Mutating a nanobody against a Listeria cytochrome P-450 reductase

The target was Listeria cytochrome P-450:NADPH-P-450 reductase, possibly a single domain of it: MLDWKGVVLREEALRRAMLASDVSSLDRLLADDFVFVDHFGRKVTKQDDLEAHRQKVFQLHQLDIVAQDKRVVGGNVVTVSEVVLAGVADGESFTDRLVYTRIWRKDAENGWQVTSGQCTRIQ

The starting binder was a nanobody, numbered here sequentially along its chain: QVQLVESGGGLVQAGGSLRLSCAASGFTRLVIRMGWYRQAPGKEREFVAAINYVFGLTYYADSVKGRFTISRDNAKNTVYLQMNSLKPEDTAVYYCAVRTLNSDGSERPEDYWGQGTQVTVSS

Backbone model:
């Protein structure tokens, strides 16, 4: 029985962890085989993502979900989340609007985790 | 192994243009920033321009804003510096710099430097 409503809570936990650069929470929310494709088309591993937060490559101060769709696909949940974000990278402020597509897989020990994702920029 | 291949330097008359390029290869860690610094004889190395590889932000020293443009090749880890309206005070050795996530457990990213390419702007 898929508890896809639990993914809504996990998406919110992920949002808070990204906003706070909470590496411990990110480690629990991302599968060990997690891969992300950024808007440059680069593959970013779980360790790359955690280290980018740990080394403060950027720091977010706004990450708002403005729309979110969810679909159950083959025992997994796919989310499509449109977000508005703002932060600082290399001492410079930025704002952006992105759409994240994430695949959530339920792990017997860890609950729902992201196995893959990507984002695109909305102009 | 890590390679930074700089090209495009040379001699140019004031008001002219040059395009520098830096091709980066052999990195095992995620590249998070690429950019250019310059050093004139008897002066400290100074920042010129950079592009952030996480959000695509570009940064320029005040002395080059409006004259220099940094860009990347989407298919490669290659960054370009288009230098227009060159002035004698732009004469320097230009260094490519690459920043990656570090590999030694510190909370600071690692910096890599090219060997430099000479740009000489004559009156």
């Amino acid at each position: 029985m898929l508890d896809w409503k639990g993914v809504v809570l996990r998406e919110e936990a992920l949002r808070r962890a990204m906003l706070a650069s909470d590496v411990s929470s990110l480690d629990r929310l991302l599968a060990d085989d997690f891969v992300f494709v950024d808007h440059f088309g680069r593959k970013v591993t779980k360790q790359d993502d955690l280290e980018a937060h740990r080394q403060k490559v950027f720091q977010l101060h706004q990450l708002d979900i403005v729309a979110q769709d969810k679909r159950v696909v083959g025992g997994n949940v796919v989310t499509v989340s449109e977000v508005v974000l703002a932060g600082v990278a290399d001492g410079e402020s930025f704002t952006d609007r992105l759409v994240y597509t994430r695949i959530w897989r339920k792990d017997a020990e860890n609950g729902w985790q992201v196995t893959s994702g990507q984002c695109t920029r909305i102009q | 192994q890590v390679q930074l291949v700089e090209s495009g330097g040379g001699l140019v008359q004031a008001g002219g243009s040059l395009r520098l390029s830096c091709a980066a290869s052999g990195f095992t860690r995620l590249v998070i920033r690429m950019g250019w610094y310059r050093q004139a004889p008897g002066k400290e190395r100074e920042f010129v321009a950079a592009i952030n590889y996480v959000f695509g932000l570009t940064y320029y020293a005040d002395s080059v804003k409006g004259r220099f443009t940094i860009s990347r090749d989407n298919a490669k880890n290659t960054v370009y510096l288009q230098m227009n309206s060159l002035k004698p005070e732009d004469t320097a050795v230009y260094y490519c710099a690459v920043r990656t996530l570090n590999s030694d457990g510190s909370e600071r990213p690692e910096d890599y430097w090219g060997q430099g390419t000479q740009v000489t702007v004559s009156s």

The site ran from a helical stretch of the target (D48, E51, A52, Q55) across exposed loop residues (F40, V57, F58, D90) to strands bearing R42, F94 and R121. The nanobody set CDR3 against the helix, CDR1 near R42 and V57, and CDR2 over F58, D90 and F94. All structures and changes in binding described here were predicted, and none was measured. Each candidate carried mutations in the binder and was compared with its parent, the best design up to that point.

1. V31->D with N102->T was far inferior to the starting design by the score. In the parent, the backbones of V31 and N102 hydrogen-bonded to target R42 and Q55, respectively. Such bonds can in principle survive a new side chain, but this candidate could not be placed reliably, so the cause remained unclear.

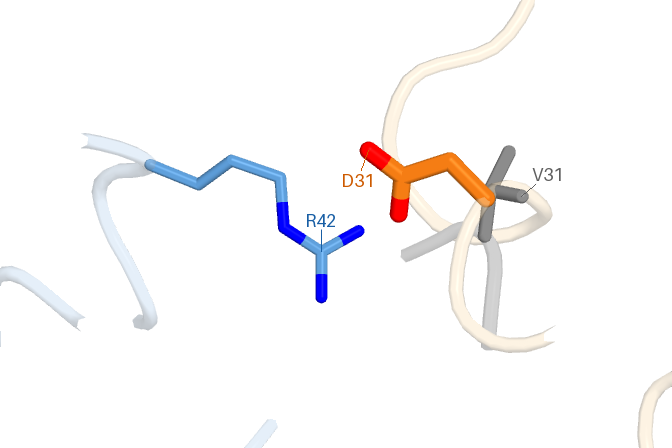
V31->D beside target R42, overlaid on the parent's pose, with the old side chain gray, the new one orange and target residues blue. Each close-up shows one of several predicted models, with close polar atoms joined by dashes; only those that persist from model to model count as bonds in the text.

2. Y53->H with V54->N had a strongly negative predicted effect. Y53 had rested against target R42, and V54 against target F58. No dependable binding mode emerged, though a polar amide would plausibly be a poorer neighbor for a phenyl ring than valine was.

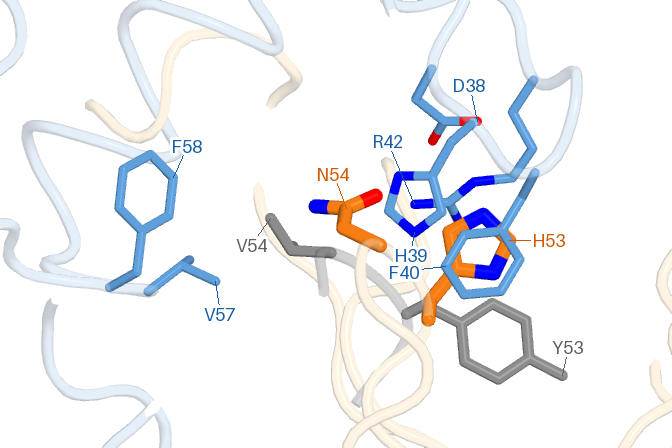
Y53->H and V54->N overlaid on the parent's pose, near target F40, R42, V57 and F58.

3. I32->Y with P109->H was computed to be highly unfavorable. I32 had met target V57, and P109 had lain against target Q55. The larger aromatic rings may have crowded these spots, but there was no trustworthy complex in which to check.

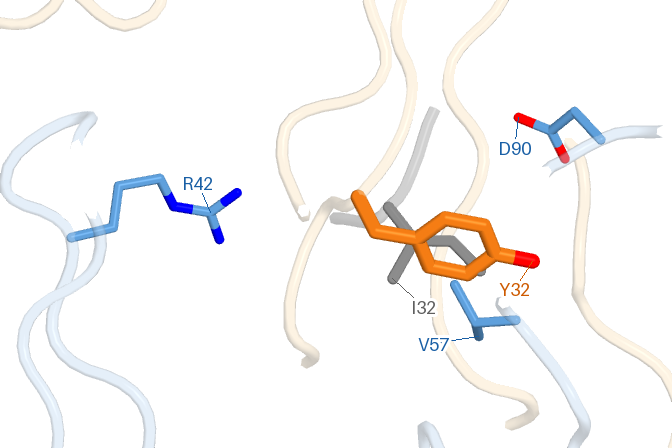
I32->Y with target R42, V57 and D90.

4. L30->W with I32->V was also far inferior by the score. L30 had lain against target R42 and D48, and shortening I32 could have loosened its contact with target V57. The candidate's position was uncertain, and the two effects could not be separated.

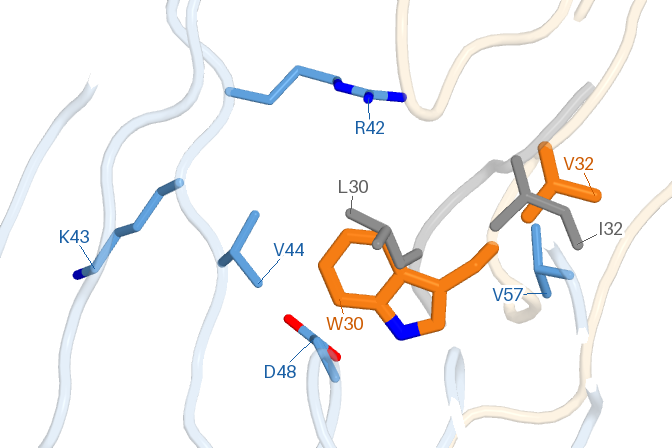
L30->W and I32->V near target R42, V44, D48 and V57.

5. For N52->F with F55->V, the predicted effect was large and negative. Phenylalanine cannot reproduce the side-chain hydrogen bond from N52 to target D90, and valine offers less surface than F55 had presented to target F58 and F94. Either loss might explain why no convincing complex was found.

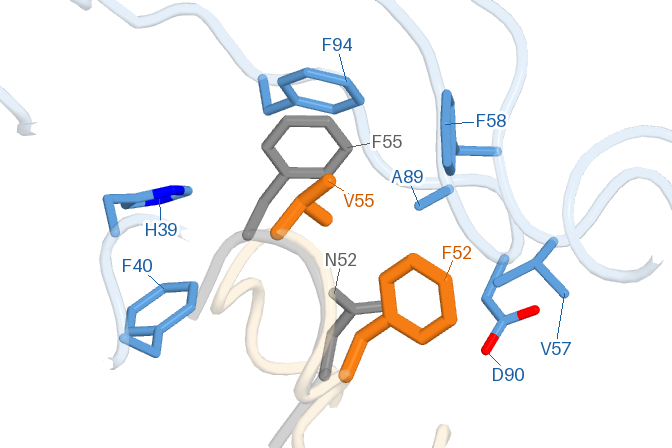
N52->F and F55->V near target F40, F58, D90 and F94.

6. V54->H with L101->F was computed to be strongly unfavorable. V54 had touched target F58, while L101 had fitted along the target helix among D48, E51, A52 and Q55. Rigid rings may have fitted these places poorly, although the model was too uncertain to show it.

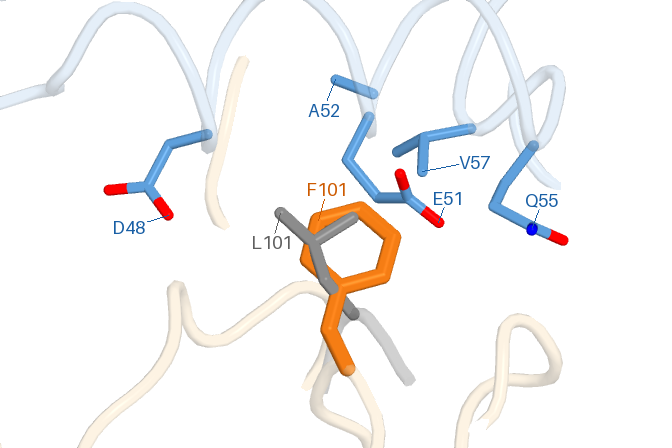
L101->F with target D48, E51, A52, Q55 and V57.

7. L101->Q with E107->L was much inferior by the score and gave no reliable placement. E107 had only grazed target R54 and Q55, making the loss of L101 the likelier cause. Even a polar helix offers nonpolar surface, here the methyl of A52 and its neighbors' methylenes, which leucine should cover better than glutamine.

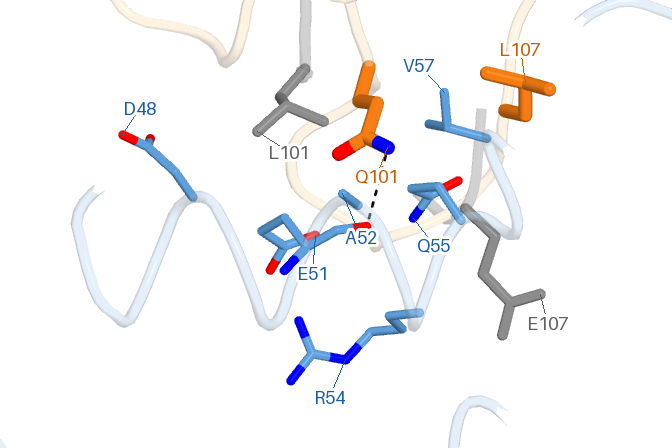
L101->Q and E107->L near target D48, E51, A52, R54 and Q55.

8. I32->L with S106->L had a negative predicted effect, though a less severe one. L32 still met target V57, and position 106 stayed at the fringe of target Q55. However, binder L101 lost contact with target A52, suggesting that one of the mutations had disturbed the seating of CDR3.

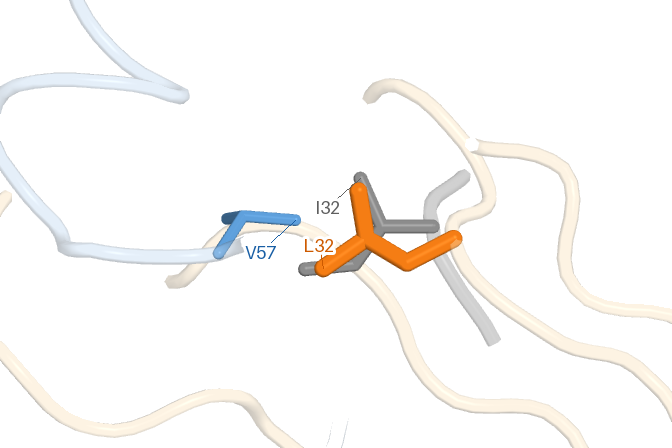
I32->L beside target V57.

9. L101->I with P109->L was computed to be very unfavorable. Both original residues had leaned on the target helix, sharing Q55. The replacements stayed nonpolar yet produced no credible complex, hinting that leucine's shape or proline's backbone restraint mattered beyond hydrophobicity.

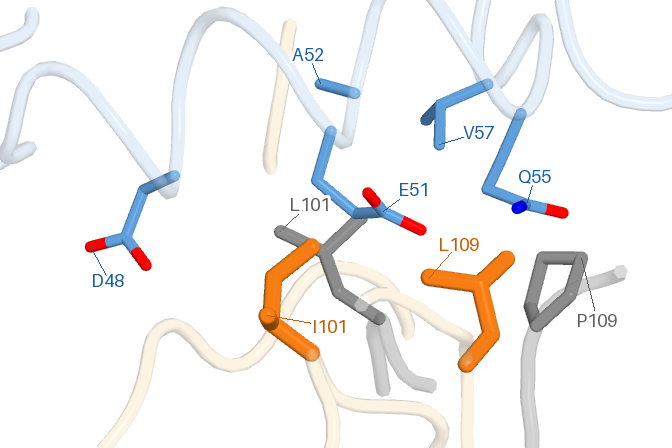
L101->I and P109->L near target D48, E51, A52 and Q55.

10. L30->F with L101->F was far inferior by the score. Both leucines had contacted target D48, so two phenyl rings may have overfilled that neighborhood. Without a dependable structure, this remained a guess.

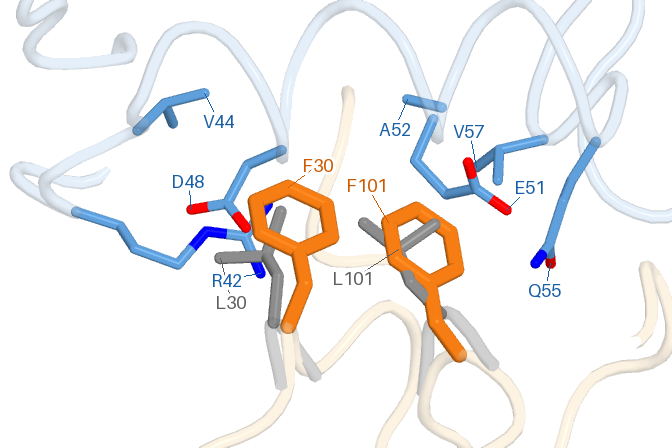
L30->F and L101->F near target R42, V44, D48, A52 and Q55.

11. Y53->M with G56->Y was superior by the score. M53 kept the backbone hydrogen bond to target R42 while giving up the tyrosine's packing there. G56 had scarcely reached target H39 and F40, whereas Y56 lay against F40 and R121. Binder Y59 gained a hydrogen bond to target D90, and binder F55 lost its backbone bond to target R121. Filling the space beside F40 seemed the likeliest benefit, although neither mutation was tested alone. Both were carried forward in the new parent.

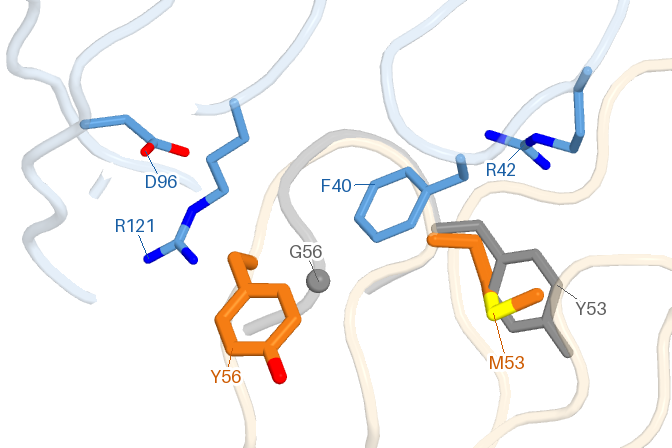
Y53->M and G56->Y with target F40, R42, D96 and R121.

12. L30->I with L101->A had a strongly negative predicted effect relative to this new parent. A101 made only glancing contact with target Q55 and V57, and the binder shifted, taking residue 30 from target R42 and D48 over to E51, Q55 and V57. New contacts formed, but binder V31 lost its bond to R42, V54 left target F58, and Y56 left target R121. The leucines may therefore have helped hold the whole interface in register.

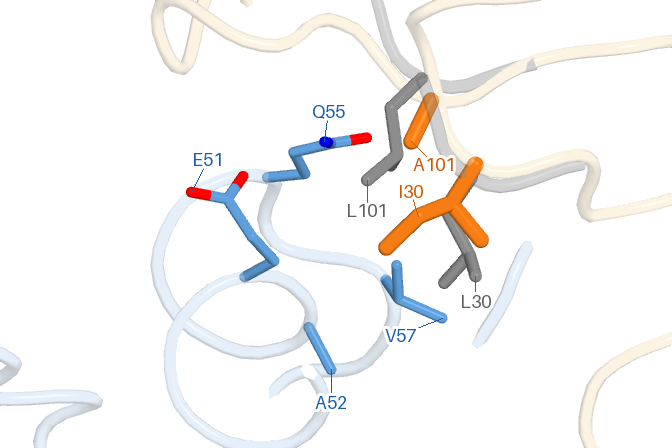
L30->I and L101->A near target E51, A52, Q55 and V57, with the parent overlaid on the new pose.

13. L57->R with L101->F was computed to be highly unfavorable. R57 retained contact with target F94. F101 stayed on the helix but exchanged target A52 for V57, and binder Y59 lost its bond to target D90. Phenylalanine at 101 had now fared badly with three different partners, suggesting that it could not match leucine's fit over A52.

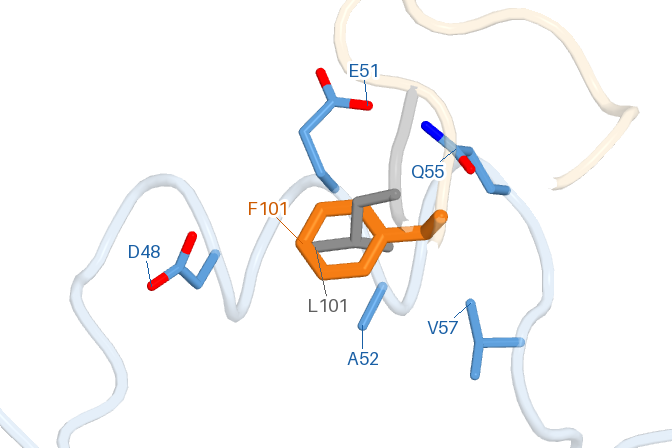
L101->F among target D48, E51, A52, Q55 and V57.

14. V31->I with F55->G was much inferior by the score, and its placement was unresolved. In the parent, V31 had made a backbone bond to target R42, and F55 had nestled among target F58, L85 and F94. Glycine probably left that hydrophobic patch uncovered and may also have loosened CDR2.

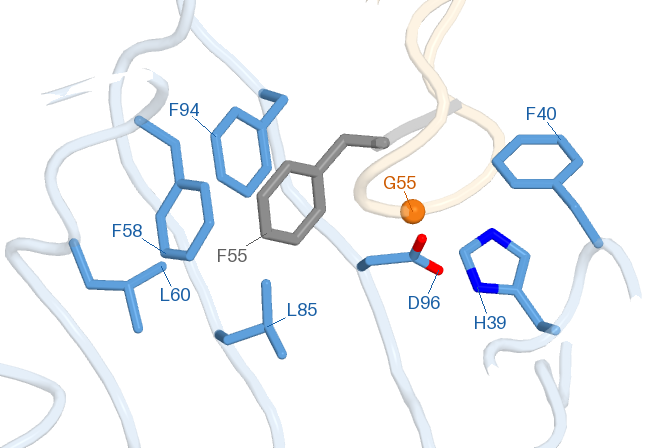
F55->G near target F40, F58, L60, L85 and F94.

15. For L30->A with R108->Q, the predicted effect was strongly negative. Position 108 remained marginal to target Q55, but A30 lost target R42 and hardly reached D48. Binder Y56, Y59 and L101 also lost interactions with target R121, D90 and Q55, respectively, consistent with L30 supporting the fit well beyond its own contacts.

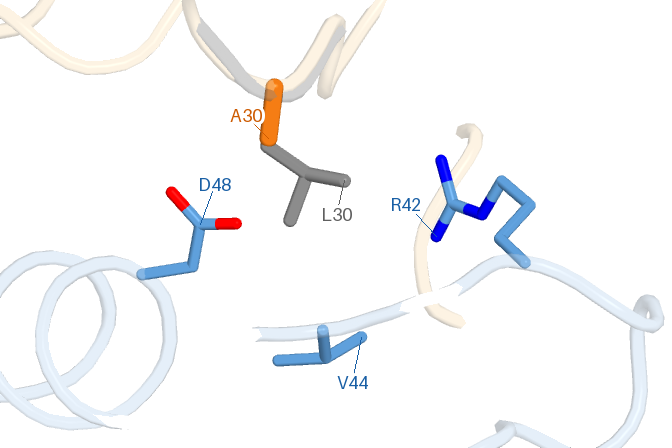
L30->A with target R42, V44 and D48.

16. L30->W with R33->K was about level with the parent by the score and was not kept. W30 added target V44 and A52 to the leucine's contacts, and K33 formed a salt bridge with target D90, which R33 had only brushed. Binder Y59 lost its bond to D90, perhaps offsetting these gains. Tryptophan could thus be accommodated, casting some suspicion on I32->V in candidate 4, although the parents differed.

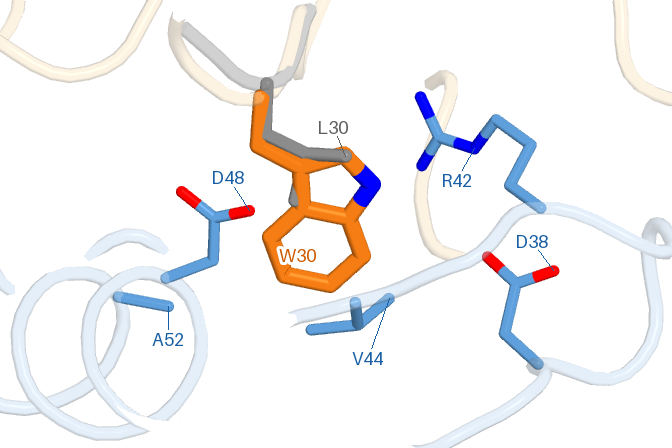
L30->W with target D38, R42, V44, D48 and A52.

17. R29->T with Y56->R was computed to be favorable, and both mutations were kept. T29 gave up a salt bridge to target D48, while R56 preserved the contacts with target F40 and R121 but brought a positive charge close to the latter. Those changes alone did not explain the gain. It may have come from a subtle reseating, since the backbone of binder L30 now bonded to D48 and framework A75 met target G41.

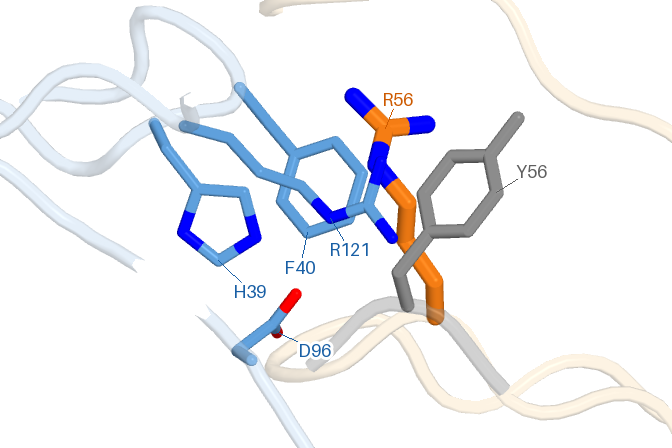
Y56->R with target H39, F40, D96 and R121.

Candidate 17 was the best design overall, far superior to the start by the score and with a confidently predicted interface. It carried R29->T, Y53->M and G56->R, the last by way of tyrosine: QVQLVESGGGLVQAGGSLRLSCAASGFTTLVIRMGWYRQAPGKEREFVAAINMVFRLTYYADSVKGRFTISRDNAKNTVYLQMNSLKPEDTAVYYCAVRTLNSDGSERPEDYWGQGTQVTVSS

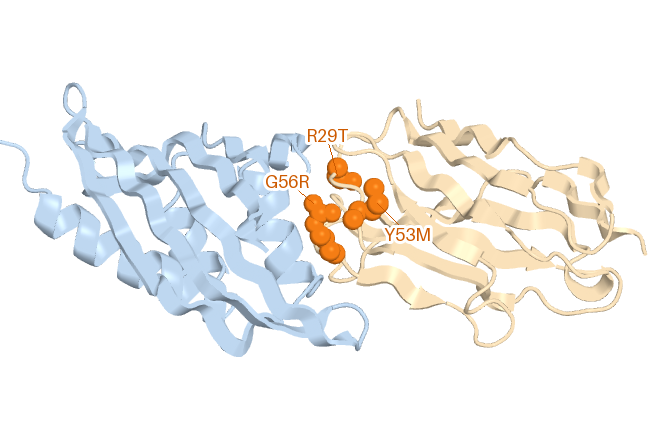
The final complex, with the target pale blue, the binder pale orange and the side chains that differ from the start as orange spheres.

Against this target, the predictions favored closely fitted nonpolar side chains, although paired mutations made each assignment an inference. On the binder, that meant leucine at 101 over target A52, isoleucine at 32 against V57, and valine at 54 and phenylalanine at 55 on the patch around F58 and F94. Position 30 suited leucine near target R42 and D48, with tryptophan tolerated in one setting. Position 56 suited a large side chain, tyrosine or arginine, reaching target F40 and R121.

Around this core, the favored design kept backbone bonds from binder 31 and 53 to target R42 and from 102 to Q55, with binder R33, N52 and Y59 as polar partners for target D90. Neither a ring at 53 nor a salt bridge from 29 appeared essential. The predictions argued against replacing L101 or I32 even conservatively, trimming L30 or F55, or making V54 polar.